# Antibody replacements against a DUF1971 domain-containing protein

The target was a DUF1971 domain-containing protein from Alphaproteobacteria.

Target sequence: MLNTFPNNLVRYSETSVFNEDTVPEGLQRNHKTKPGVWAKAVVTRGSIDYILEDTPEDVLRVDAGNFALIEPEVPHHVRVTGEVTFQLEFYRAQNT

Starting antibody Fv, with heavy (HC) and light (LC) chains each numbered sequentially: VH: QVQLVQSGAEVKKPGASVKVSCKASGYNFIKYDLHWVRQAPGQRLEWMGDIEISIFAVGYNQKFKGRVTITRDTSASTAYMELSSLRSEDTAVYYCARDDDNYIDSWGQGTLVTVSS VL: DIVMTQSPLSLPVTPGEPASISCRSRQSLVSGNGNNVLAWYLQKPGQSPQLLIYKASKRASGVPDRFSGSGSGTDFTLKISRVEAEDVGVYYCFQDLYFPGTFGGGTKLEIK

The predicted pose of the binder on its target:
């Protein structure tokens, strides 16, 4: 699922860089972000499968150089089948 | 029963650092986020940051970014908040608090940190 | 930062009488799923805060039904239908939809 990132988002957090041995179990099972929280799963080596729990048959394969867009409150998981390097970046709206 | 037990009160000098611990019990530690919130004497509650325990994703209030470090030890069911370069205005009670379904539902007892010369 | 404005700042109440506390956000607190991302906390004297209301109107477990929350978008209200002595303390609204999370300035409820 590809949607336009809202213009008022700022990156406020990120995970460590994961590989096939360090991917947290929490990302590999029914995961979702809080209200207002967007994320990018950014792949720099290998690939991940990004899977929405509502449409698990529609697997999005994300190769190195690309990212999966994670929308707020949408249940999903990541599946890793080989060597990979990736990281999650977290974004929220910021107002003054 | 959900419990968040924090480390004891600290007295620090300006320029020092303090590390407050928050030991969780009565629930699955890695399944919930934690918040850190402080309250200076007579002041409102102030949000410092949060951590998604399972993936070690930390968000910092920009006011404190650069001085605050939030970590956790999953094997000990314990979260930590370290505040560096302490100033007298950092004198406050520091709370850890559990997020359940996007709202804080349990709070630690608070840790008084006093910064004085 | 999202400013959360509470009124009144101090609220003396006769026991048994109702109380009403207002919280206003400068931006809408409605998430993409239509929920109001707003919580109310009570901090009793000498204690840690405790959750009263989440999603603007839902009562937390164990909170007496004399507490109710209402409102949507930018304007929210906490009501206590019949104030008791144990309700004394400072009430805070809180939002975590926008970064960073912010608390209101607090409303001190007192028995007169």
């Amino acid at each position: 699922m590809l949607n336009t990132f809202p213009n008022n988002l700022v990156r406020y957090s990120e995970t460590s860089v994961f590989n096939e041995d360090t991917v947290p179990e929490g990302l590999q099972r029914n995961h979702k972000t809080k209200p207002g929280v967007w994320a990018k799963a950014v792949v720099t080596r290998g690939s991940i499968d990004y899977i929405l729990e509502d449409t698990p048959e529609d697997v999005l394969r994300v190769d190195a150089g690309n990212f999966a867009l994670i929308e707020p409150e949408v249940p999903h998981h990541v599946r890793v089948t080989g060597e990979v390097t990736f990281q999650l970046e977290f974004y929220r709206a910021q107002n003054t | 029963q959900v419990q968040l037990v924090q480390s004891g009160a600290e007295v620090k000098k300006p320029g020092a650092s303090v590390k407050v611990s928050c030991k969780a019990s009565g629930y699955n530690f890695i399944k919930y986020d934690l918040h850190w919130v402080r309250q200076a004497p007579g002041q409102r509650l102030e949000w410092m940051g949060d951590i998604e325990i399972s993936i070690f994703a930390v968000g910092y209030n920009q006011k404190f970014k650069g001085r605050v470090t939030i970590t956790r030890d999953t094997s000990a069911s314990t979260a930590y908040m370290e505040l560096s370069s302490l100033r007298s205005e950092d004198t406050a009670v520091y709370y850890c608090a559990r997020d359940d379904d996007n709202y804080i539902d349990s709070w630690g007892q608070g840790t008084l940190v006093t910064v004085s010369s | 930062d999202i400013v959360m404005t509470q009124s009144p700042l101090s609220l003396p109440v006769t026991p048994g009488e109702p109380a009403s506390i207002s919280c206003r956000s400068r931006q809408s607190l409605v998430s993409g799923n239509g929920n109001n991302v707003l919580a109310w906390y009570l901090q009793k004297p000498g204690q840690s805060p405790q959750l009263l209301i989440y999603k603007a109107s839902k009562r937390a477990s164990g909170v007496p039904d004399r507490f109710s929350g209402s409102g949507s978008g930018t304007d929210f209200t906490l009501k206590i239908s019949r104030v008791e002595a144990e309700d004394v303390g400072v009430y805070y609204c809180f939002q975590d939809l926008y970064f960073p999370g912010t608390f209101g300035g607090g409303t001190k409820l007192e028995i007169k």

All structures and binding effects described here were predicted from computer models of the interface, not measured.

## HC E52Y

HC E52Y left the modelled interaction about as strong as in the starting design, which remained the current lead. In CDR-H2, HC Glu52 had hydrogen-bonded to target His31. Tyrosine instead bonded to target Tyr12 and laid its ring against Lys34 and Phe90, while HC Asp33 lost its salt bridge to Lys34. Gains and losses may have cancelled.

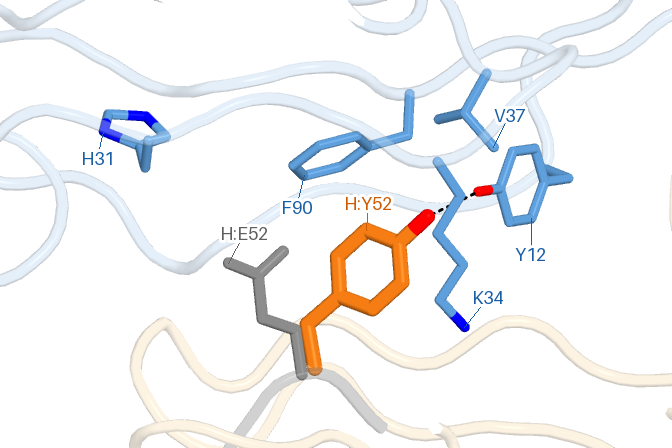
HC E52Y near target Tyr12, His31, Lys34 and Phe90, with the old side chain gray, the new one orange and target residues blue. The close-ups each come from a single predicted structure, whose polar contacts are dashed; the text goes by what most predictions agree on, which may be fewer bonds.

## HC G59N/D99E and LC N33D

HC G59N/D99E with LC N33D performed on a par with the current lead in silico and was not kept. HC Asn59 added a hydrogen bond to target Ser13, and HC Glu99 preserved the salt bridge to target Lys34. In CDR-L1, however, LC Asp33 put a negative charge beside target Glu73, where asparagine had made a hydrogen bond. HC Ile55 also shifted from target Thr15 and Phe90 toward Gly26 and His31, so the even result could conceal opposing effects.

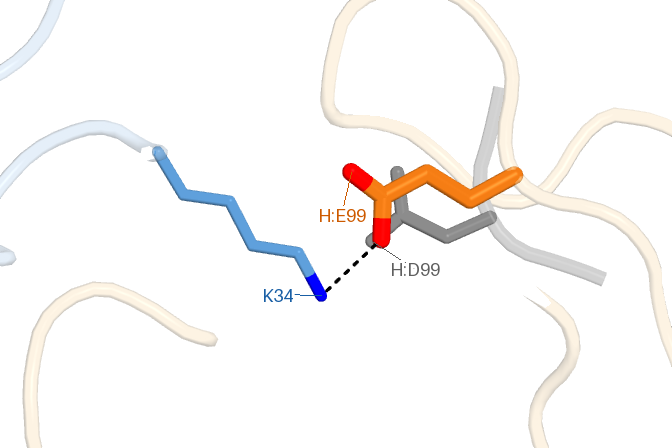
HC D99E beside target Lys34.

## HC I55L/G59Y

HC I55L/G59Y was predicted to destabilize the complex and was set aside. HC Ile55 had rested against a largely nonpolar patch of target Thr15, Pro24, Leu27 and Phe90. Leucine exchanged Thr15 and Phe90 for His31, and HC Tyr59 reached target Tyr12, which glycine had only grazed. Meanwhile, HC Glu52 lost its bond to His31, and LC Phe99 lost both Tyr12 and its backbone bond to target Ala93. The new ring may have disturbed its neighbors, though neither replacement was tested alone.

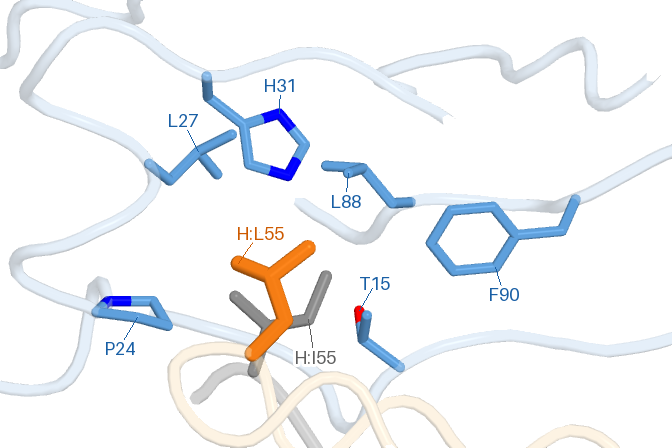
HC I55L among target Thr15, Pro24, Leu27, His31 and Phe90.

## HC S54E/D99E

With HC S54E/D99E, the modelled interaction got stronger, and this design became the current lead. HC Ser54 had only skimmed target Pro24 and Gly26. The longer glutamate lay against Gly26 and hydrogen-bonded to its backbone, despite the like charge of target Glu25 nearby. In CDR-H3, HC Glu99 held target Lys34 much as aspartate had. The new contact makes position 54 the likelier source of the gain, but the pair was not separated.

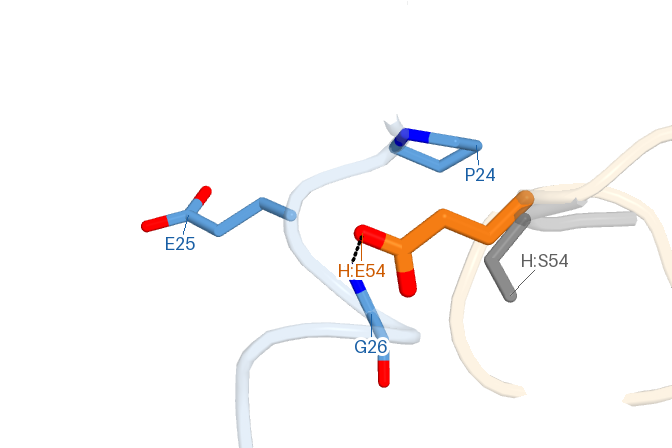
HC S54E beside target Pro24, Glu25 and Gly26.

## LC F99R

LC F99R underperformed the current lead in silico and was dropped. In CDR-L3, LC Phe99 had contacted target Tyr12 and Arg92 and formed a backbone-to-backbone hydrogen bond with Ala93. Arginine retained only the Arg92 contact and brought positive charge close to both that residue and target Lys34. LC Ile2 and Tyr98 also slipped off target Asn95 and Ala93, respectively. Repulsion plausibly loosened this edge of the interface.

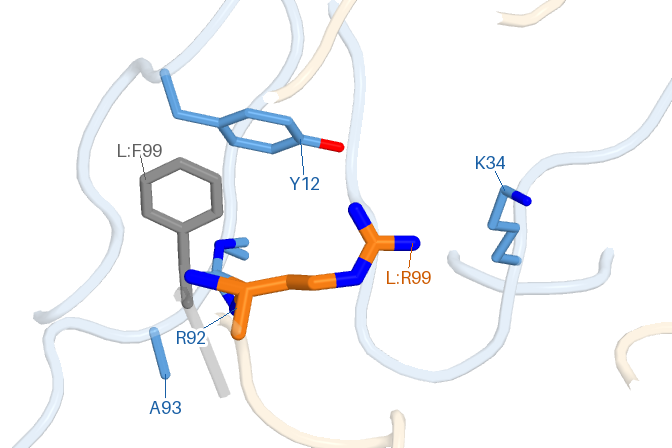
LC F99R near target Tyr12, Lys34, Arg92 and Ala93.

## HC A57V

HC A57V was predicted to stabilize the complex and joined Glu54 and Glu99 in the current lead. Alanine had touched target Phe90, whereas valine also reached Thr15, suggesting that a slightly larger nonpolar group fitted this surface better. Elsewhere, LC Ser31 gained a hydrogen bond to target Glu73, while some contacts with target Gly26, Ala93 and Asn95 disappeared. The gain belonged to this single replacement, although it need not have been entirely local.

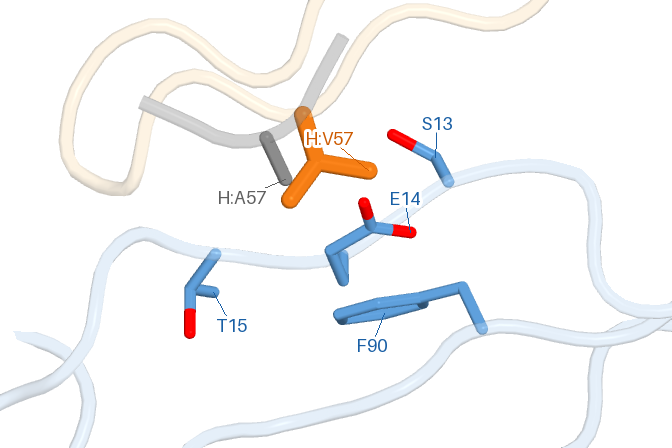
HC A57V with target Ser13, Glu14, Thr15 and Phe90.

## HC I55R/V58T/D101E

The modelled interaction got much weaker with HC I55R/V58T/D101E, so the current lead stood. HC Arg55 touched the same target residues as isoleucine, and HC Thr58 kept the backbone bond to target Ser13. HC Glu101 made no lasting contact where aspartate had brushed target Lys32, and the bond from HC Glu52 to target His31 was lost. These modest changes did not fully explain the decline. One possible cost was placing arginine's charge against target Pro24, Leu27 and Phe90.

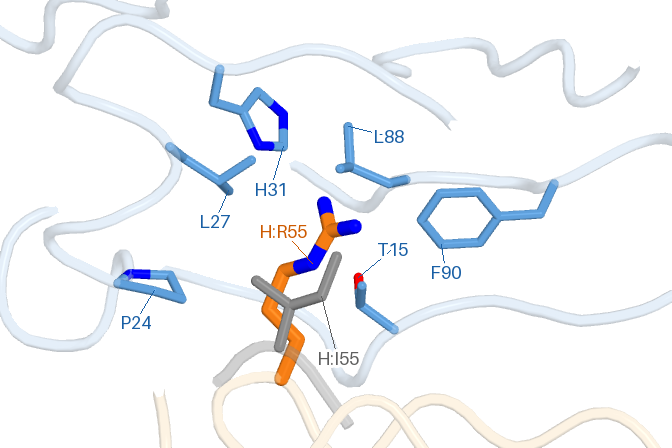
HC I55R among target Thr15, Pro24, Leu27 and Phe90.

## LC N33K

LC N33K made little difference to predicted stability and was not adopted. Both asparagine and lysine lay against target Glu73. Opposite charges might suggest a salt bridge, but none appeared in the model, perhaps because the flexible lysine was as well accommodated by water.

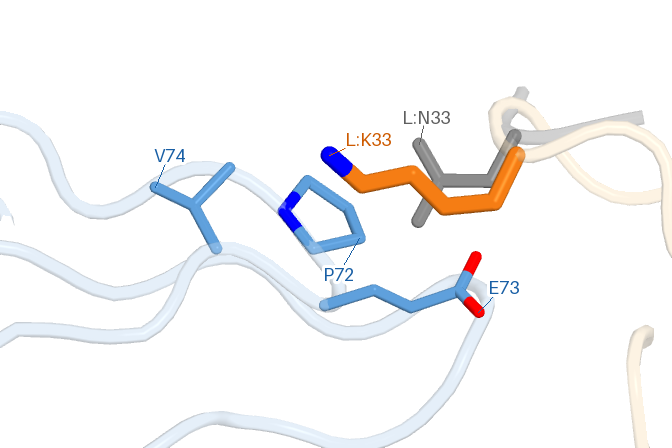
LC N33K beside target Pro72, Glu73 and Val74.

## HC E54F/V57N

HC E54F/V57N fell far short of the current lead in silico and was discarded. HC Phe54 spread across target Pro24, Gly26, Leu27 and His31 but could not reproduce glutamate's hydrogen bond to the Gly26 backbone. HC Asn57 bonded to target Ser13 and still touched Phe90, but lost Thr15. Removing a polar anchor and putting an amide against an aromatic surface could each have contributed.

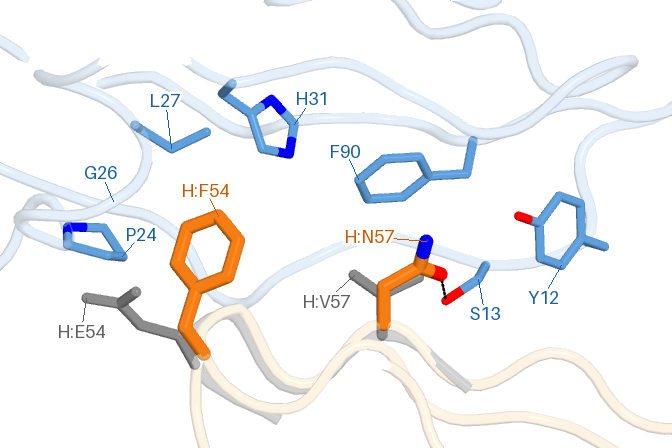
HC E54F/V57N with target Ser13, Pro24, Gly26, Leu27, His31 and Phe90.

## HC D33H/I55L and LC F99L

HC D33H/I55L with LC F99L outperformed the current lead in silico and took its place. In CDR-H1, HC His33 stayed against target Lys34 without aspartate's salt bridge, while LC Asp96 gained a salt bridge to that lysine and a backbone bond to target Arg92. LC Phe99 had by now been contacting only Arg92, and leucine recovered target Tyr12 and the backbone bond to Ala93.

HC Leu55 touched target Pro24 and His31, giving up Thr15, Leu27 and Phe90, and HC Val57 also lost Thr15. A better-seated CDR-L3 may have outweighed those losses. Since I55L had also appeared in a design predicted to be weaker, its own contribution remained uncertain.

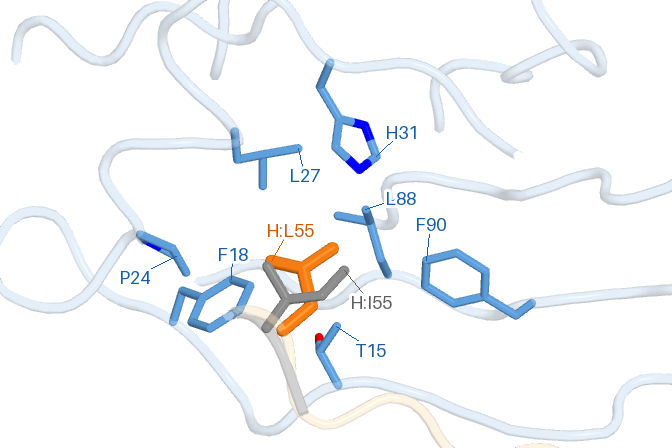
HC I55L with target Thr15, Pro24, Leu27, His31 and Phe90.

## HC E54W/L55Y

HC E54W/L55Y was predicted to destabilize the complex severely and was not carried forward. HC Trp54 covered target Pro24, Glu25 and Gly26 but lacked the hydrogen bond to the Gly26 backbone. HC Tyr55 added contacts with target Thr15 and Leu27, including a bond to the Leu27 backbone. However, the bonds from HC Glu52 to target His31 and from LC Asp96 to target Arg92 vanished. Adjacent bulky rings may have forced the antibody into a poorer fit.

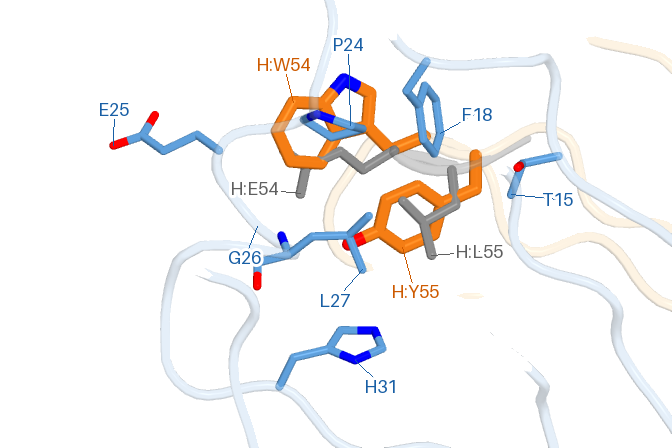
HC E54W/L55Y with target Thr15, Pro24, Glu25, Gly26, Leu27 and His31.

## HC G59F and LC N33F/V37W

HC G59F with LC N33F/V37W made the modelled interaction far weaker, leaving the current lead in place. HC Phe59 reached target Tyr12, Ser13 and Phe90. LC Phe33 traded a hydrogen bond to target Glu73 for contact with Glu73 and Val74, and LC Trp37 extended from target Pro35 to Glu73. Surrounding that carboxylate with rings may have deprived it of water, though crowding at HC position 59 was also possible.

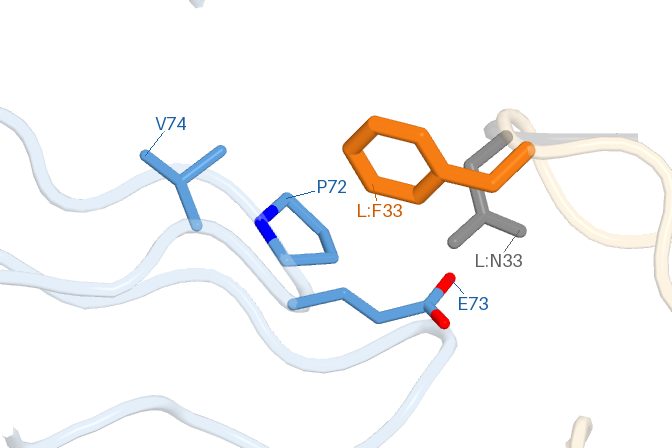
LC N33F beside target Pro72, Glu73 and Val74.

## HC N28T

HC N28T was essentially neutral in silico and was not retained. Neither asparagine nor threonine at this CDR-H1 position engaged the target consistently, which fitted the unchanged prediction.

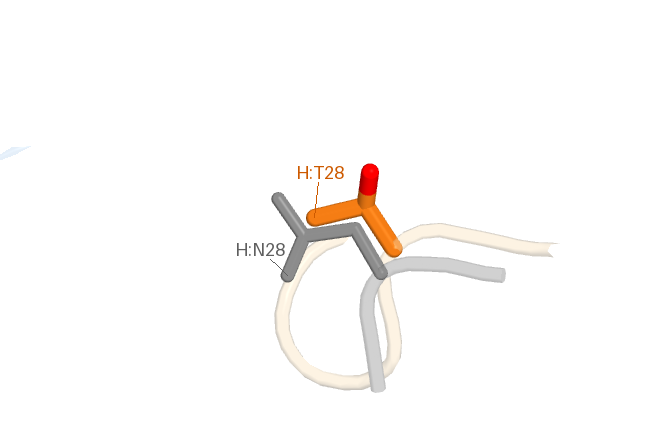
HC N28T, with no target residue close enough to be drawn.

## HC H33Y/V57R and LC L99P

HC H33Y/V57R with LC L99P underperformed by a wide margin in silico and was rejected. HC Tyr33 still touched target Lys34, but HC Asp50 lost its salt bridge to that lysine, and HC Glu52 lost its bond to target His31. HC Arg57 stretched along target Ser13, Glu14, Thr15 and Phe90, bonding to Ser13. LC Pro99, which has no backbone NH to donate, lost the bond to target Ala93 and made one to Arg92. The disrupted polar network probably outweighed the additions, but no single replacement could be blamed.

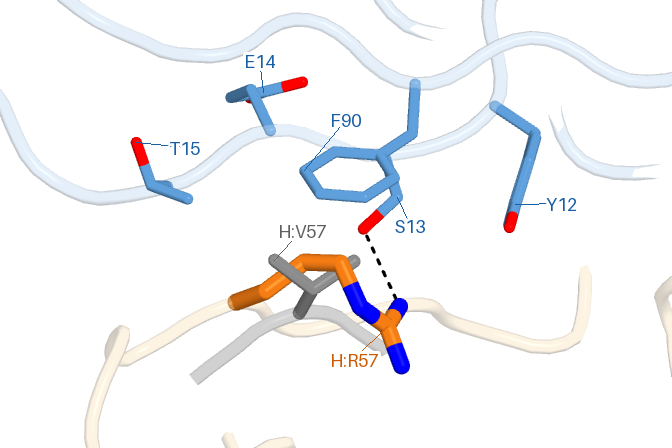
HC V57R along target Ser13, Glu14, Thr15 and Phe90.

## HC K31D/V58I and LC Y98L

HC K31D/V58I with LC Y98L left predicted stability about level, and the current lead was unchanged. HC position 31 remained peripheral, brushing target Arg29 instead of Glu25 and Gly26. HC Ile58 kept the bond to target Ser13, which used the antibody's backbone, and LC Leu98 touched target Ala93 as tyrosine had. LC Asp96 lost its backbone bond to target Arg92 without an evident net penalty.

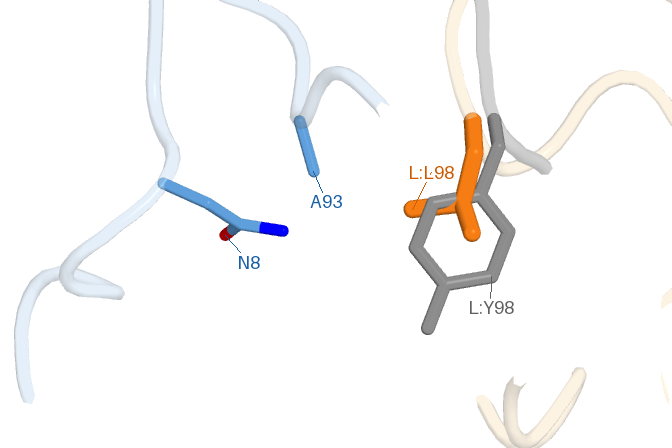
LC Y98L near target Asn8 and Ala93.

## The final design and what the target favors

The best design combined HC D33H/S54E/I55L/A57V/D99E with LC F99L. It far outperformed the starting antibody in silico, and its interface was predicted with confidence.

Final sequence: VH: QVQLVQSGAEVKKPGASVKVSCKASGYNFIKYHLHWVRQAPGQRLEWMGDIEIELFVVGYNQKFKGRVTITRDTSASTAYMELSSLRSEDTAVYYCAREDDNYIDSWGQGTLVTVSS VL: DIVMTQSPLSLPVTPGEPASISCRSRQSLVSGNGNNVLAWYLQKPGQSPQLLIYKASKRASGVPDRFSGSGSGTDFTLKISRVEAEDVGVYYCFQDLYLPGTFGGGTKLEIK

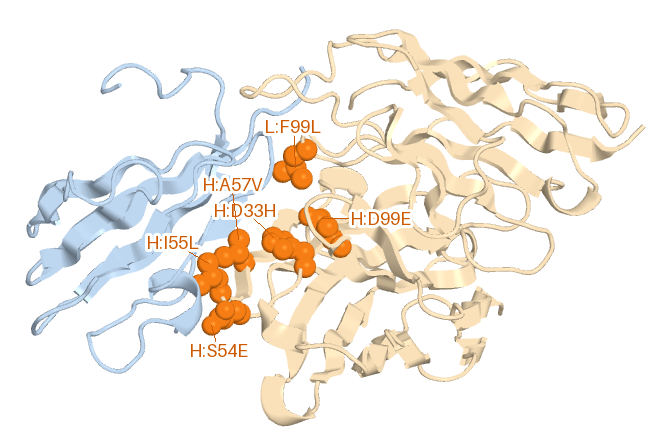
The whole final complex, with the target pale blue, the antibody pale orange and side chains that differ from the start as orange spheres.

The predictions favored acidic partners for the target's basic residues. HC Asp50, HC Glu99 and LC Asp96 surrounded target Lys34, with Asp50 also reaching Arg92 and HC Asp101 pairing with Lys32. An additional acid at HC position 33 appeared dispensable. Beside this cluster, the models preferred a nonpolar residue at LC position 99 that preserved the backbone bond to target Ala93, and disfavored arginine.

In CDR-H2, the favored pattern was glutamate at HC position 54 for the target Gly26 backbone, leucine or isoleucine at 55 against Pro24, and valine at 57 against Phe90. HC Glu52 bonded to target His31, although tyrosine was tolerated, and the backbone of HC position 58 held target Ser13. LC Val37, LC Leu97 and HC Asn102 covered target Pro35, while small polar LC Ser31 and Asn33 met Glu73.

The predictions argued against aromatic rings at HC positions 54, 55 and 59 or around target Glu73, and against arginine at HC positions 55 and 57, though all were tested only in combinations. Designs that touched more of the target while sacrificing established hydrogen bonds were repeatedly predicted to bind more weakly.